The target is an antitoxin SocA-like Panacea domain-containing protein from Flavobacteriaceae, and the binder is an 85-residue minibinder. Everything said here about structure or binding comes from computer prediction, and none of it has been measured at the bench.

Target sequence: MNAEIKIKIRDRWISSLFEIAHSEFQNRLWINAEYKNSVGDYNECVCGYFDDLDLENGYTDFLANGIISETEYKIVTELHSELRKYTERTEKRNLSDKNILKDVEWINVTNIGLKTWTELKNKTESIRDKELMTELENKYLKEKTPPNNV

Starting binder sequence: MTELERELLRAIREAGLLKKKLEYIVDWVDFIKASGKDLKDPEVIKKIIAIAKRRYGVDLEPFSGEPMEEVLDTLKENAKRILKE

The starting design lays three stretches of itself against the target: the end of helix 1 with the loop after it, helix 2, and helix 3. Much of the target surface it meets is acidic, with E44, D51, D52, D54 and E56 close together. On the binder, K21, K37, K47, R54 and R55 form salt bridges with that patch. Nearby, the target also offers two basic residues, K8 and R12, and a greasy area around M1, I5, I9 and L53, which the binder's F31 and A34 cover. This design is the first baseline. Each mutant changes two residues of the current baseline, and its edits are kept only if it is predicted to bind better.

Start in the middle of helix 2. A34 is a small residue packed against the target's M1 and I5, and its neighbor S35 uses its own backbone to hydrogen-bond the target's N65. Which direction does predicted binding move with A34R and S35D?

Downward, by a plain margin, so the baseline stays. The model no longer settles on a reliable placement for the pair, so there are no new contacts to read. A likely reason is that a long, charged arginine suits the greasy spot by M1 and I5 less well than a small alanine does.

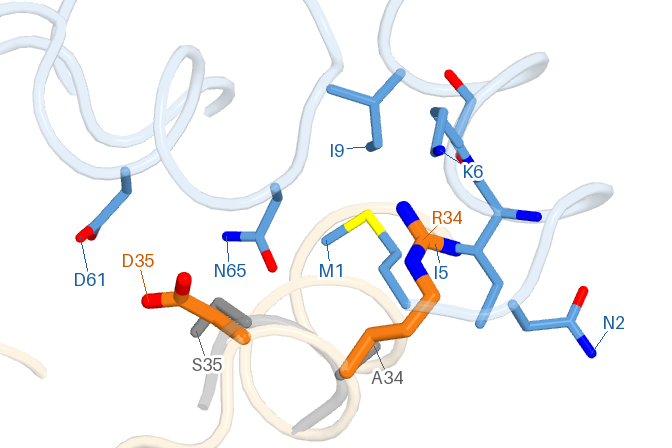
Close-up of A34R and S35D laid onto the earlier design's pose, with the old side chains in gray, the new ones in orange and target residues including M1, I5 and N65 in blue. Throughout, dashed lines are the polar contacts of just the one model drawn; the text counts only contacts that most of the models share.

Also on helix 2, D27 forms a salt bridge with the target's K8, while I32 makes only marginal contact with D54. Could D27Y plus I32A give the binder a tighter hold on the target?

No, a looser hold is predicted, and the baseline is unchanged. The mutant has no dependable pose. Tyrosine carries no negative charge to pair with K8, which may be part of the cost, though the two edits can't be separated here.

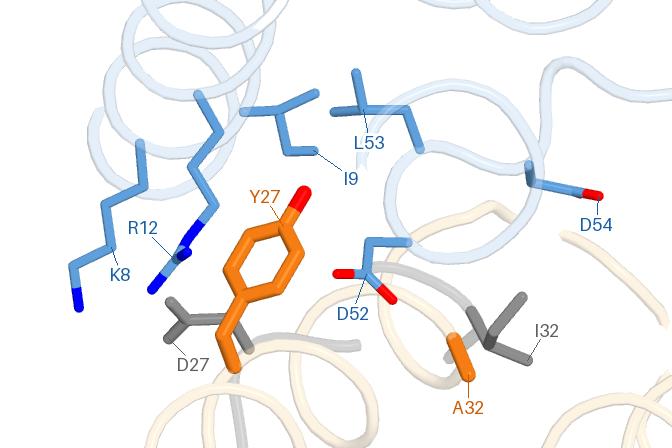
Close-up of D27Y and I32A, with target residues K8, I9, R12, D52, L53 and D54.

Helix 3 carries two neighboring arginines. R54 forms salt bridges with the target's D51 and E56. R55 does the same with E44 and D52, and also packs against C47 and D51. What do R54K and R55K, which keep both positive charges, do to the predicted interaction?

They loosen it, and by a lot, so the arginines remain. The model can't place the altered interface with confidence. Charge alone is evidently not enough. Arginine's larger, flatter charged group can engage several acids at once, and lysine's single amine is probably a poorer substitute.

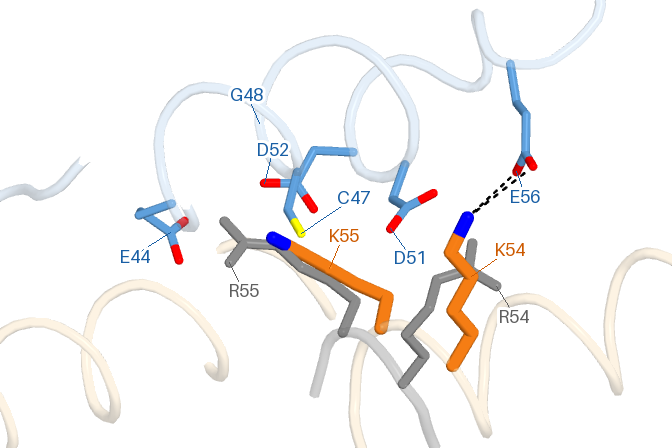
Close-up of R54K and R55K, with target residues E44, C47, G48, D51, D52 and E56.

Next comes a pair split between helices. D27, the partner of K8, becomes a glutamate with the same charge and a longer side chain. I51, on helix 3, packs against the target's D51 and becomes a bulkier tyrosine. Does the D27E, I51Y mutant represent an improvement in predicted binding?

No, it is a large regression, and the baseline holds. Again no trustworthy pose emerges. The added bulk of tyrosine may be hard to fit where isoleucine sat, but the mutant doesn't show which edit does the damage.

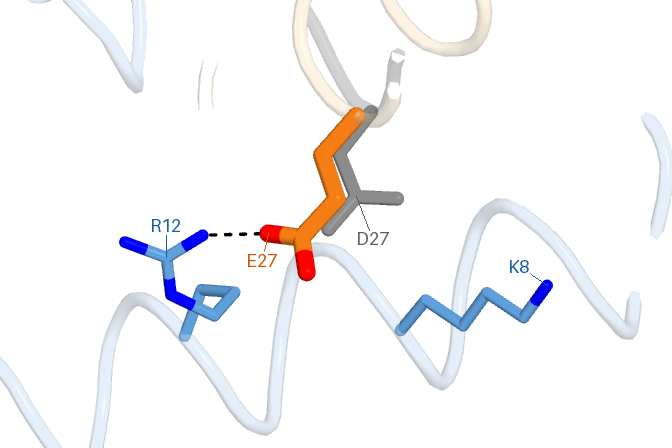
Close-up of D27E, with target residues K8 and R12.

K37, in the loop after helix 2, forms salt bridges with the target's D54 and D61. R55 is the arginine that reaches E44 and D52. With K37E and R55K together, is binding predicted to be tightened or loosened?

Loosened, by the look of it, and severely. Nothing carries forward, and the interface can't be modelled with confidence. K37E puts a negative charge where the target is already negative, so repulsion is a reasonable suspect, alongside the loss of R55's arginine.

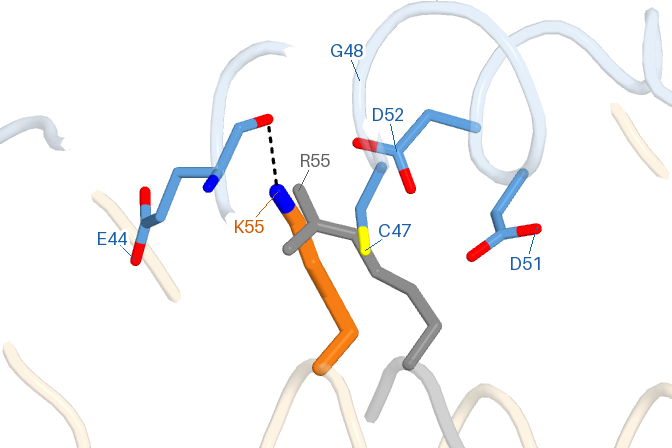
Close-up of R55K, with target residues E44, C47, G48, D51 and D52.

Back on helix 2, Y24 packs against the target's R12 and D52, one turn before D27 and its salt bridge to K8. How is predicted binding affected by Y24Q and D27E?

Negatively, by a plain margin, and the baseline stays. This time the contacts are visible. Q24 only grazes R12, E44 and D52, while E27 trades K8 for a salt bridge with R12. Since a salt bridge survives, the contacts don't fully explain the drop. The loss of tyrosine's broad ring is one candidate.

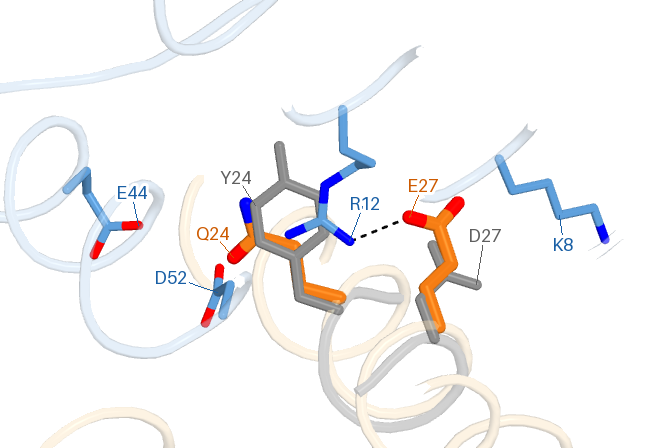
Close-up of Y24Q and D27E, with target residues K8, R12, E44 and D52.

A34 returns with a gentler change, to asparagine, which is polar but uncharged. It is paired with K47R on helix 3, where the lysine forms a salt bridge with the target's D54. Which direction does predicted binding move with A34N and K47R?

Nowhere; it stays flat, and the baseline is kept. N34 still packs on I5 but loses M1, while R47 holds D54 and adds a salt bridge with E56. A small loss of greasy contact may be offset by the extra charge pairing.

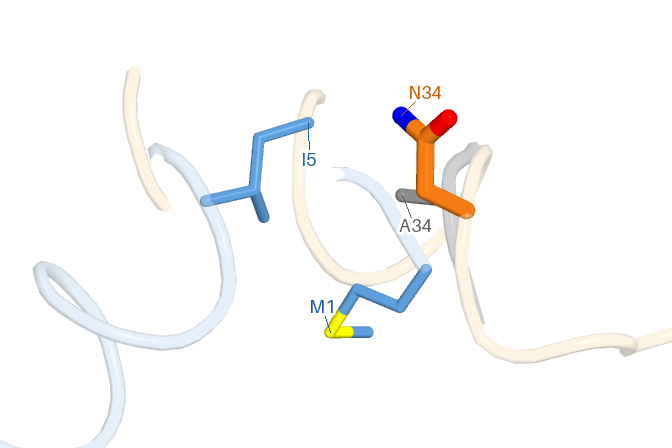
Close-up of A34N, with target residues M1 and I5.

On helix 3, R55 has its salt bridges with E44 and D52, and the adjacent Y56 hydrogen-bonds D52. Could R55E and Y56K give a tighter hold on the target?

No, the predicted hold is looser, and both original residues stay. The mutant has no firm pose. Reversing the charge at 55 puts a glutamate among E44, D51 and D52, where like charges should repel, and a new lysine next door doesn't appear to make up for it.

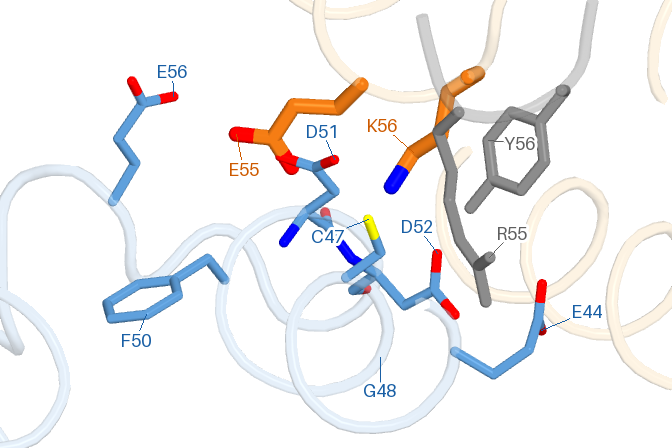
Close-up of R55E and Y56K laid onto the earlier design's pose, with target residues including E44, C47, D51, D52 and E56.

Now Y24Q again, with a different partner. D27 becomes methionine, which gives up the charge, and with it the salt bridge to K8, for a flexible, greasy side chain. What do Y24Q and D27M do to the predicted interaction?

Nothing notable; the interaction holds, and the baseline remains. Q24 hydrogen-bonds D52, and M27 packs on I9 and R12, although K21 loses its salt bridge with E44. Set beside the earlier mutant with the same Y24Q, this favors methionine over glutamate at 27 in that setting, perhaps because it can use the greasy surface of I9.

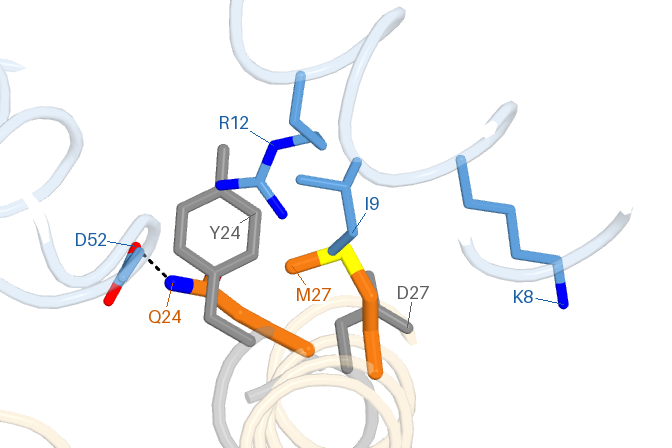
Close-up of Y24Q and D27M, with target residues K8, I9, R12 and D52.

K20, at the start of helix 2, hydrogen-bonds the backbone of the target's V39. R54 bridges D51 and E56. Does the K20N, R54K mutant represent an improvement in predicted binding?

No; binding is neither better nor worse, so the baseline stays. N20 has no lasting contact, and K54 keeps D51 but drops E56. R13 and L17 also lose contacts, while D30 gains packing on I5. Keeping the positive charge near D51 may be what matters most at 54. It also makes R55K the likelier culprit in the earlier double-lysine mutant, though not a proven one.

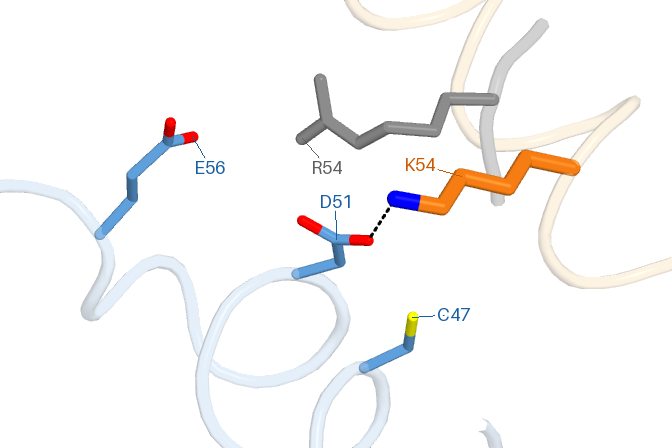
Close-up of R54K, with target residues C47, D51 and E56.

Next, I32, which makes only marginal contact with D54, becomes histidine, and R55 becomes tyrosine, large and aromatic but uncharged. With I32H and R55Y, is binding predicted to be tightened or loosened?

Loosened, by a plain margin, and the baseline is untouched. No reliable pose appears. Tyrosine can stack and hydrogen-bond, but it can't form the salt bridges that R55 makes with E44 and D52, which is a likely part of the cost.

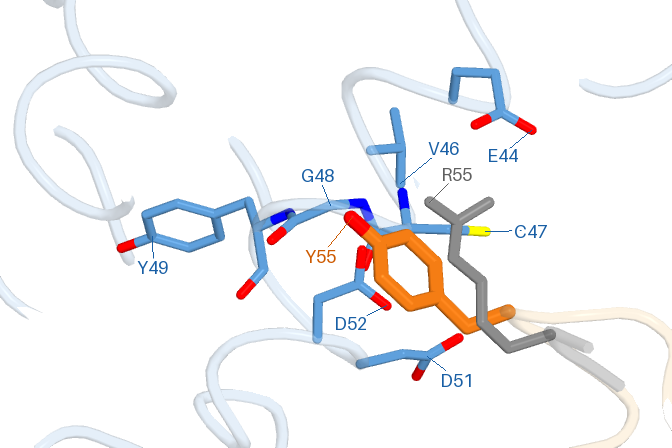
Close-up of R55Y laid onto the earlier design's pose, with target residues including E44, C47, G48, D51 and D52.

Two residues near the turn into helix 2 come next. G16, in the loop, comes only loosely near V39, and K21 forms a salt bridge with E44. How is predicted binding affected by G16F and K21Y?

Positively, and by a large margin. Both edits carry forward into a new baseline. Oddly, neither F16 nor Y21 has a steady contact with the target. Instead the binder shifts: K20, E23 and Y24 now pack on V39, while R13 and L17 lose their contacts. The gain may come from that resettling, but the contacts don't say which edit drives it.

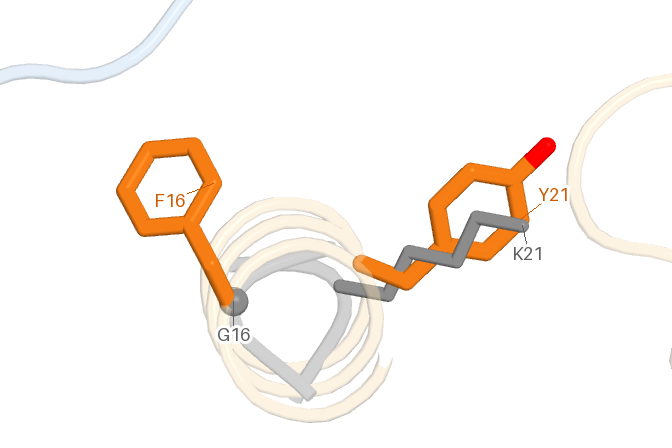
Close-up of G16F and K21Y with the old binder laid onto the new pose, where no target residue is close enough to be drawn.

In this new baseline, D27 forms a salt bridge with R12, though it also sits near the like-charged D52. F31 packs on I9, R12, D52 and L53. Which direction does predicted binding move with D27W and F31K?

Sharply downward, so neither edit is kept. The model loses its confident placement. F31 covers greasy I9 and L53, and a charged lysine is a poor match for that surface. Tryptophan also gives up D27's charge pairing, so the blame may be shared.

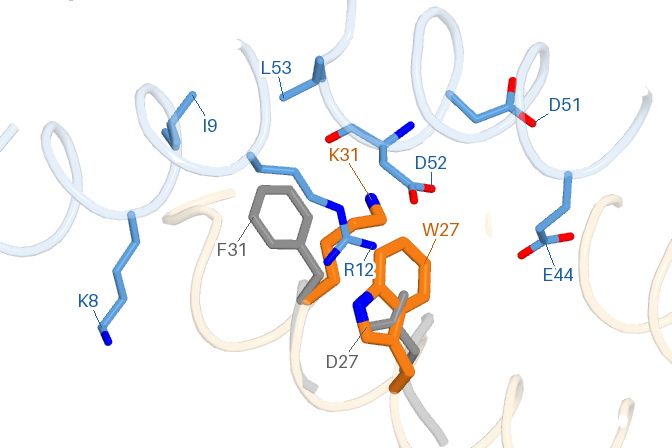
Close-up of D27W and F31K laid onto the earlier design's pose, with target residues including I9, R12, D52 and L53.

Two quieter positions on helix 2 follow. E23 packs on V39, and S35 packs on I9. Could E23T and S35T give the binder a tighter hold?

No, a much looser one is predicted, and the baseline stays. T23 has no steady contact, and T35 is only marginally near M1 and N65. The pose moves as well: R13 gains a salt bridge with D41 and F16 packs on N37 and V39, but K20 and Y24 come away from V39. Threonine's shorter side chain at 23 may be less able to cover V39.

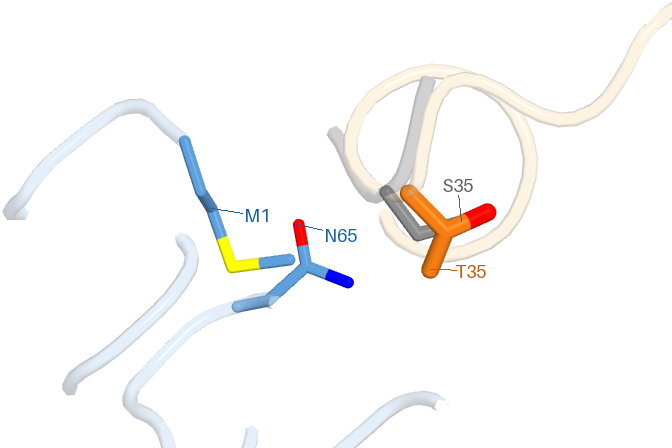
Close-up of S35T with the old binder laid onto the new pose, with target residues M1 and N65.

K37 now hydrogen-bonds the backbone of D52 and forms a salt bridge with D54. R55 bridges E44, D51 and D52 and packs on C47. What do K37R and R55H do to the predicted interaction?

They loosen it greatly, and the baseline is unchanged. No dependable pose remains. K37R keeps its charge, whereas histidine is smaller than arginine and usually mostly uncharged near neutral pH, so R55H is the more natural suspect.

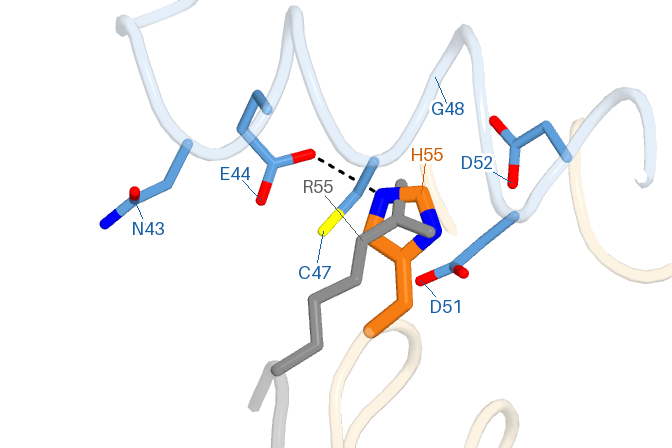
Close-up of R55H, with target residues N43, E44, C47, G48, D51 and D52.

K47 on helix 3 forms salt bridges with D54 and E56, and D27 has its bridge to R12. Does the D27Y, K47R mutant represent an improvement in predicted binding?

No, it is a large regression, and neither edit is kept. Y27 does find contacts, packing on I9 and R12 and hydrogen-bonding the backbone of D52. But R47 only skims D54 and N57, and the shifted pose strips K20, E23 and Y24 from V39. Losing the salt bridges at both positions may outweigh what the tyrosine gains.

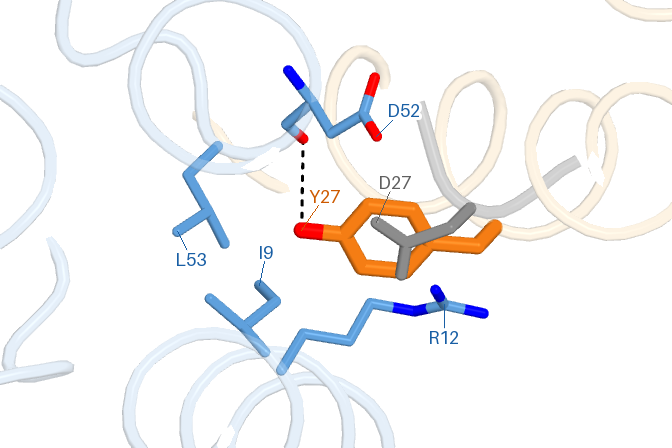
Close-up of D27Y with the old binder laid onto the new pose, with target residues I9, R12, D52 and L53.

Y24 has become a busy residue. It packs on V39, G40, D41 and E44, and it hydrogen-bonds D41 and the backbone of G40 and D41. Y56 packs on and hydrogen-bonds E44. With Y24L and Y56K, is binding predicted to be tightened or loosened?

Loosened, and heavily, so both tyrosines stay. L24 packs on R12 and D52 instead, K56 has no steady contact, and K20 and E23 leave V39 as the pose shifts. Leucine can't hydrogen-bond through its side chain, which probably matters at a spot with so many polar partners.

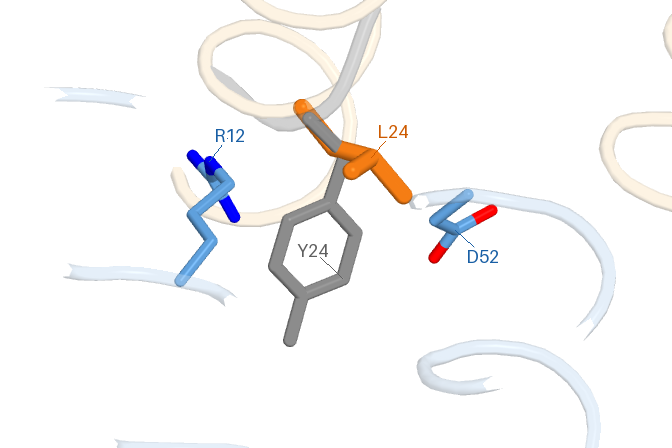
Close-up of Y24L with the old binder laid onto the new pose, with target residues R12 and D52.

On helix 3, I51 packs on D51, and R54 forms a salt bridge with that same residue. How is predicted binding affected by I51R and R54H?

Negatively, and by a large margin; the baseline holds. On paper R51 looks productive, with salt bridges to D51, D54 and E56. But H54 has no steady contact, and the pose shifts so that K20, E23 and Y24 no longer pack on V39. New charge pairs seem not to compensate for that disruption.

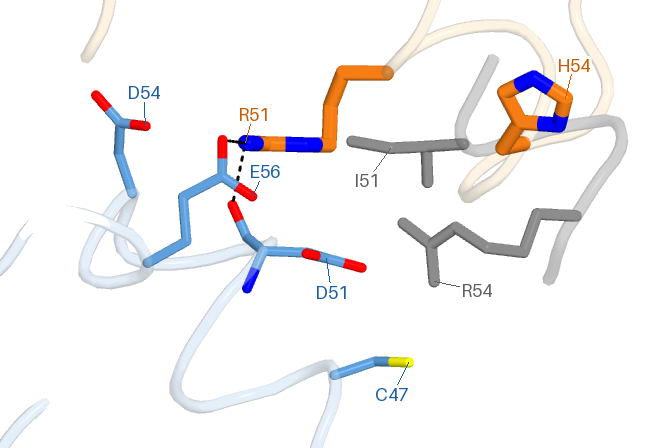
Close-up of I51R and R54H, with target residues C47, D51, D54 and E56.

Finally for this stretch of helix 2, F16 returns to the original glycine, having had no steady contact, and Y24, with its packing and hydrogen bonds around V39 to E44, becomes arginine. Which direction does predicted binding move with F16G and Y24R?

Upward, by a plain margin, and both edits carry forward. R24 forms a salt bridge with E44, packs on V39 and E44, and hydrogen-bonds the backbone of V39, despite sitting near the like-charged R12. Y21 now packs on and hydrogen-bonds D41. A positive charge facing E44 is a likely help, though the glycine may contribute too.

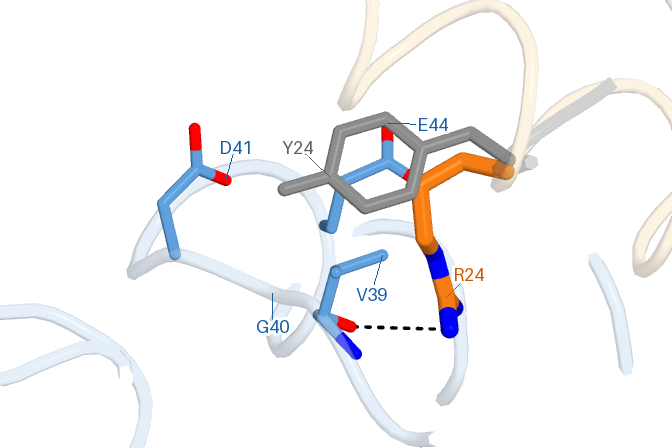
Close-up of Y24R, with target residues V39, G40, D41 and E44.

That mutant is the overall best, predicted to bind far better than the starting design. It differs from the start at just two positions, K21→Y and Y24→R.

Final binder sequence: MTELERELLRAIREAGLLKKYLERIVDWVDFIKASGKDLKDPEVIKKIIAIAKRRYGVDLEPFSGEPMEEVLDTLKENAKRILKE

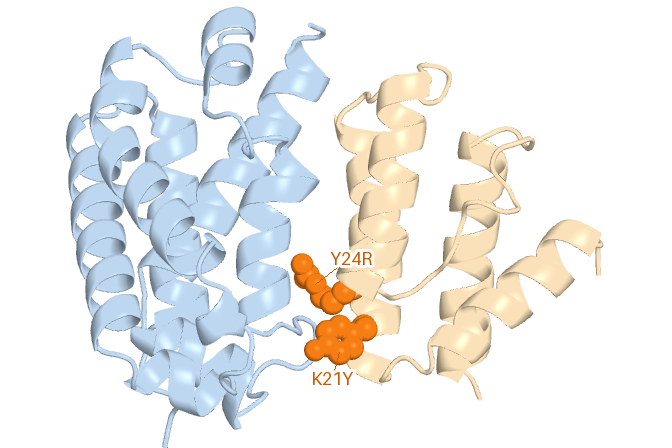
The whole final complex, with the target in pale blue, the binder in pale orange and the side chains that differ from the start as orange spheres.

So what does this target want from a binder? Above all, the predictions favor a well-placed positive charge facing its acidic patch. R55 is the clearest case: lysine, glutamate, tyrosine and histidine all come out worse there, though always alongside another edit. At 54, lysine is tolerated in one pairing, while histidine appears only in a mutant that fares far worse. K47 and K37 also suit the acids near D54. Arginine at 47 gives mixed results, and the cost of changing 37 is never isolated.

The start of helix 2 wants side chains that cover V39 and reach D41 and E44. K20, Y21, E23 and R24 do this in the best design, with Y21 and R24 both arriving in mutants that improve the prediction. Farther along, the predictions favor keeping F31 against I9 and L53, and small residues at 34 and 35. D27 pairs with R12, and none of its replacements improves the prediction, although methionine holds even beside Y24Q.

On helix 3, I51 and Y56 are best left alone, since every mutant that changes either one scores worse, even if the partner edits share the blame. The things to avoid are negative charge facing the acidic patch, charged side chains over the greasy area, and edits that pull helix 2 away from V39. A new salt bridge is not worth much, in these predictions, if the rest of the interface has to move to make it.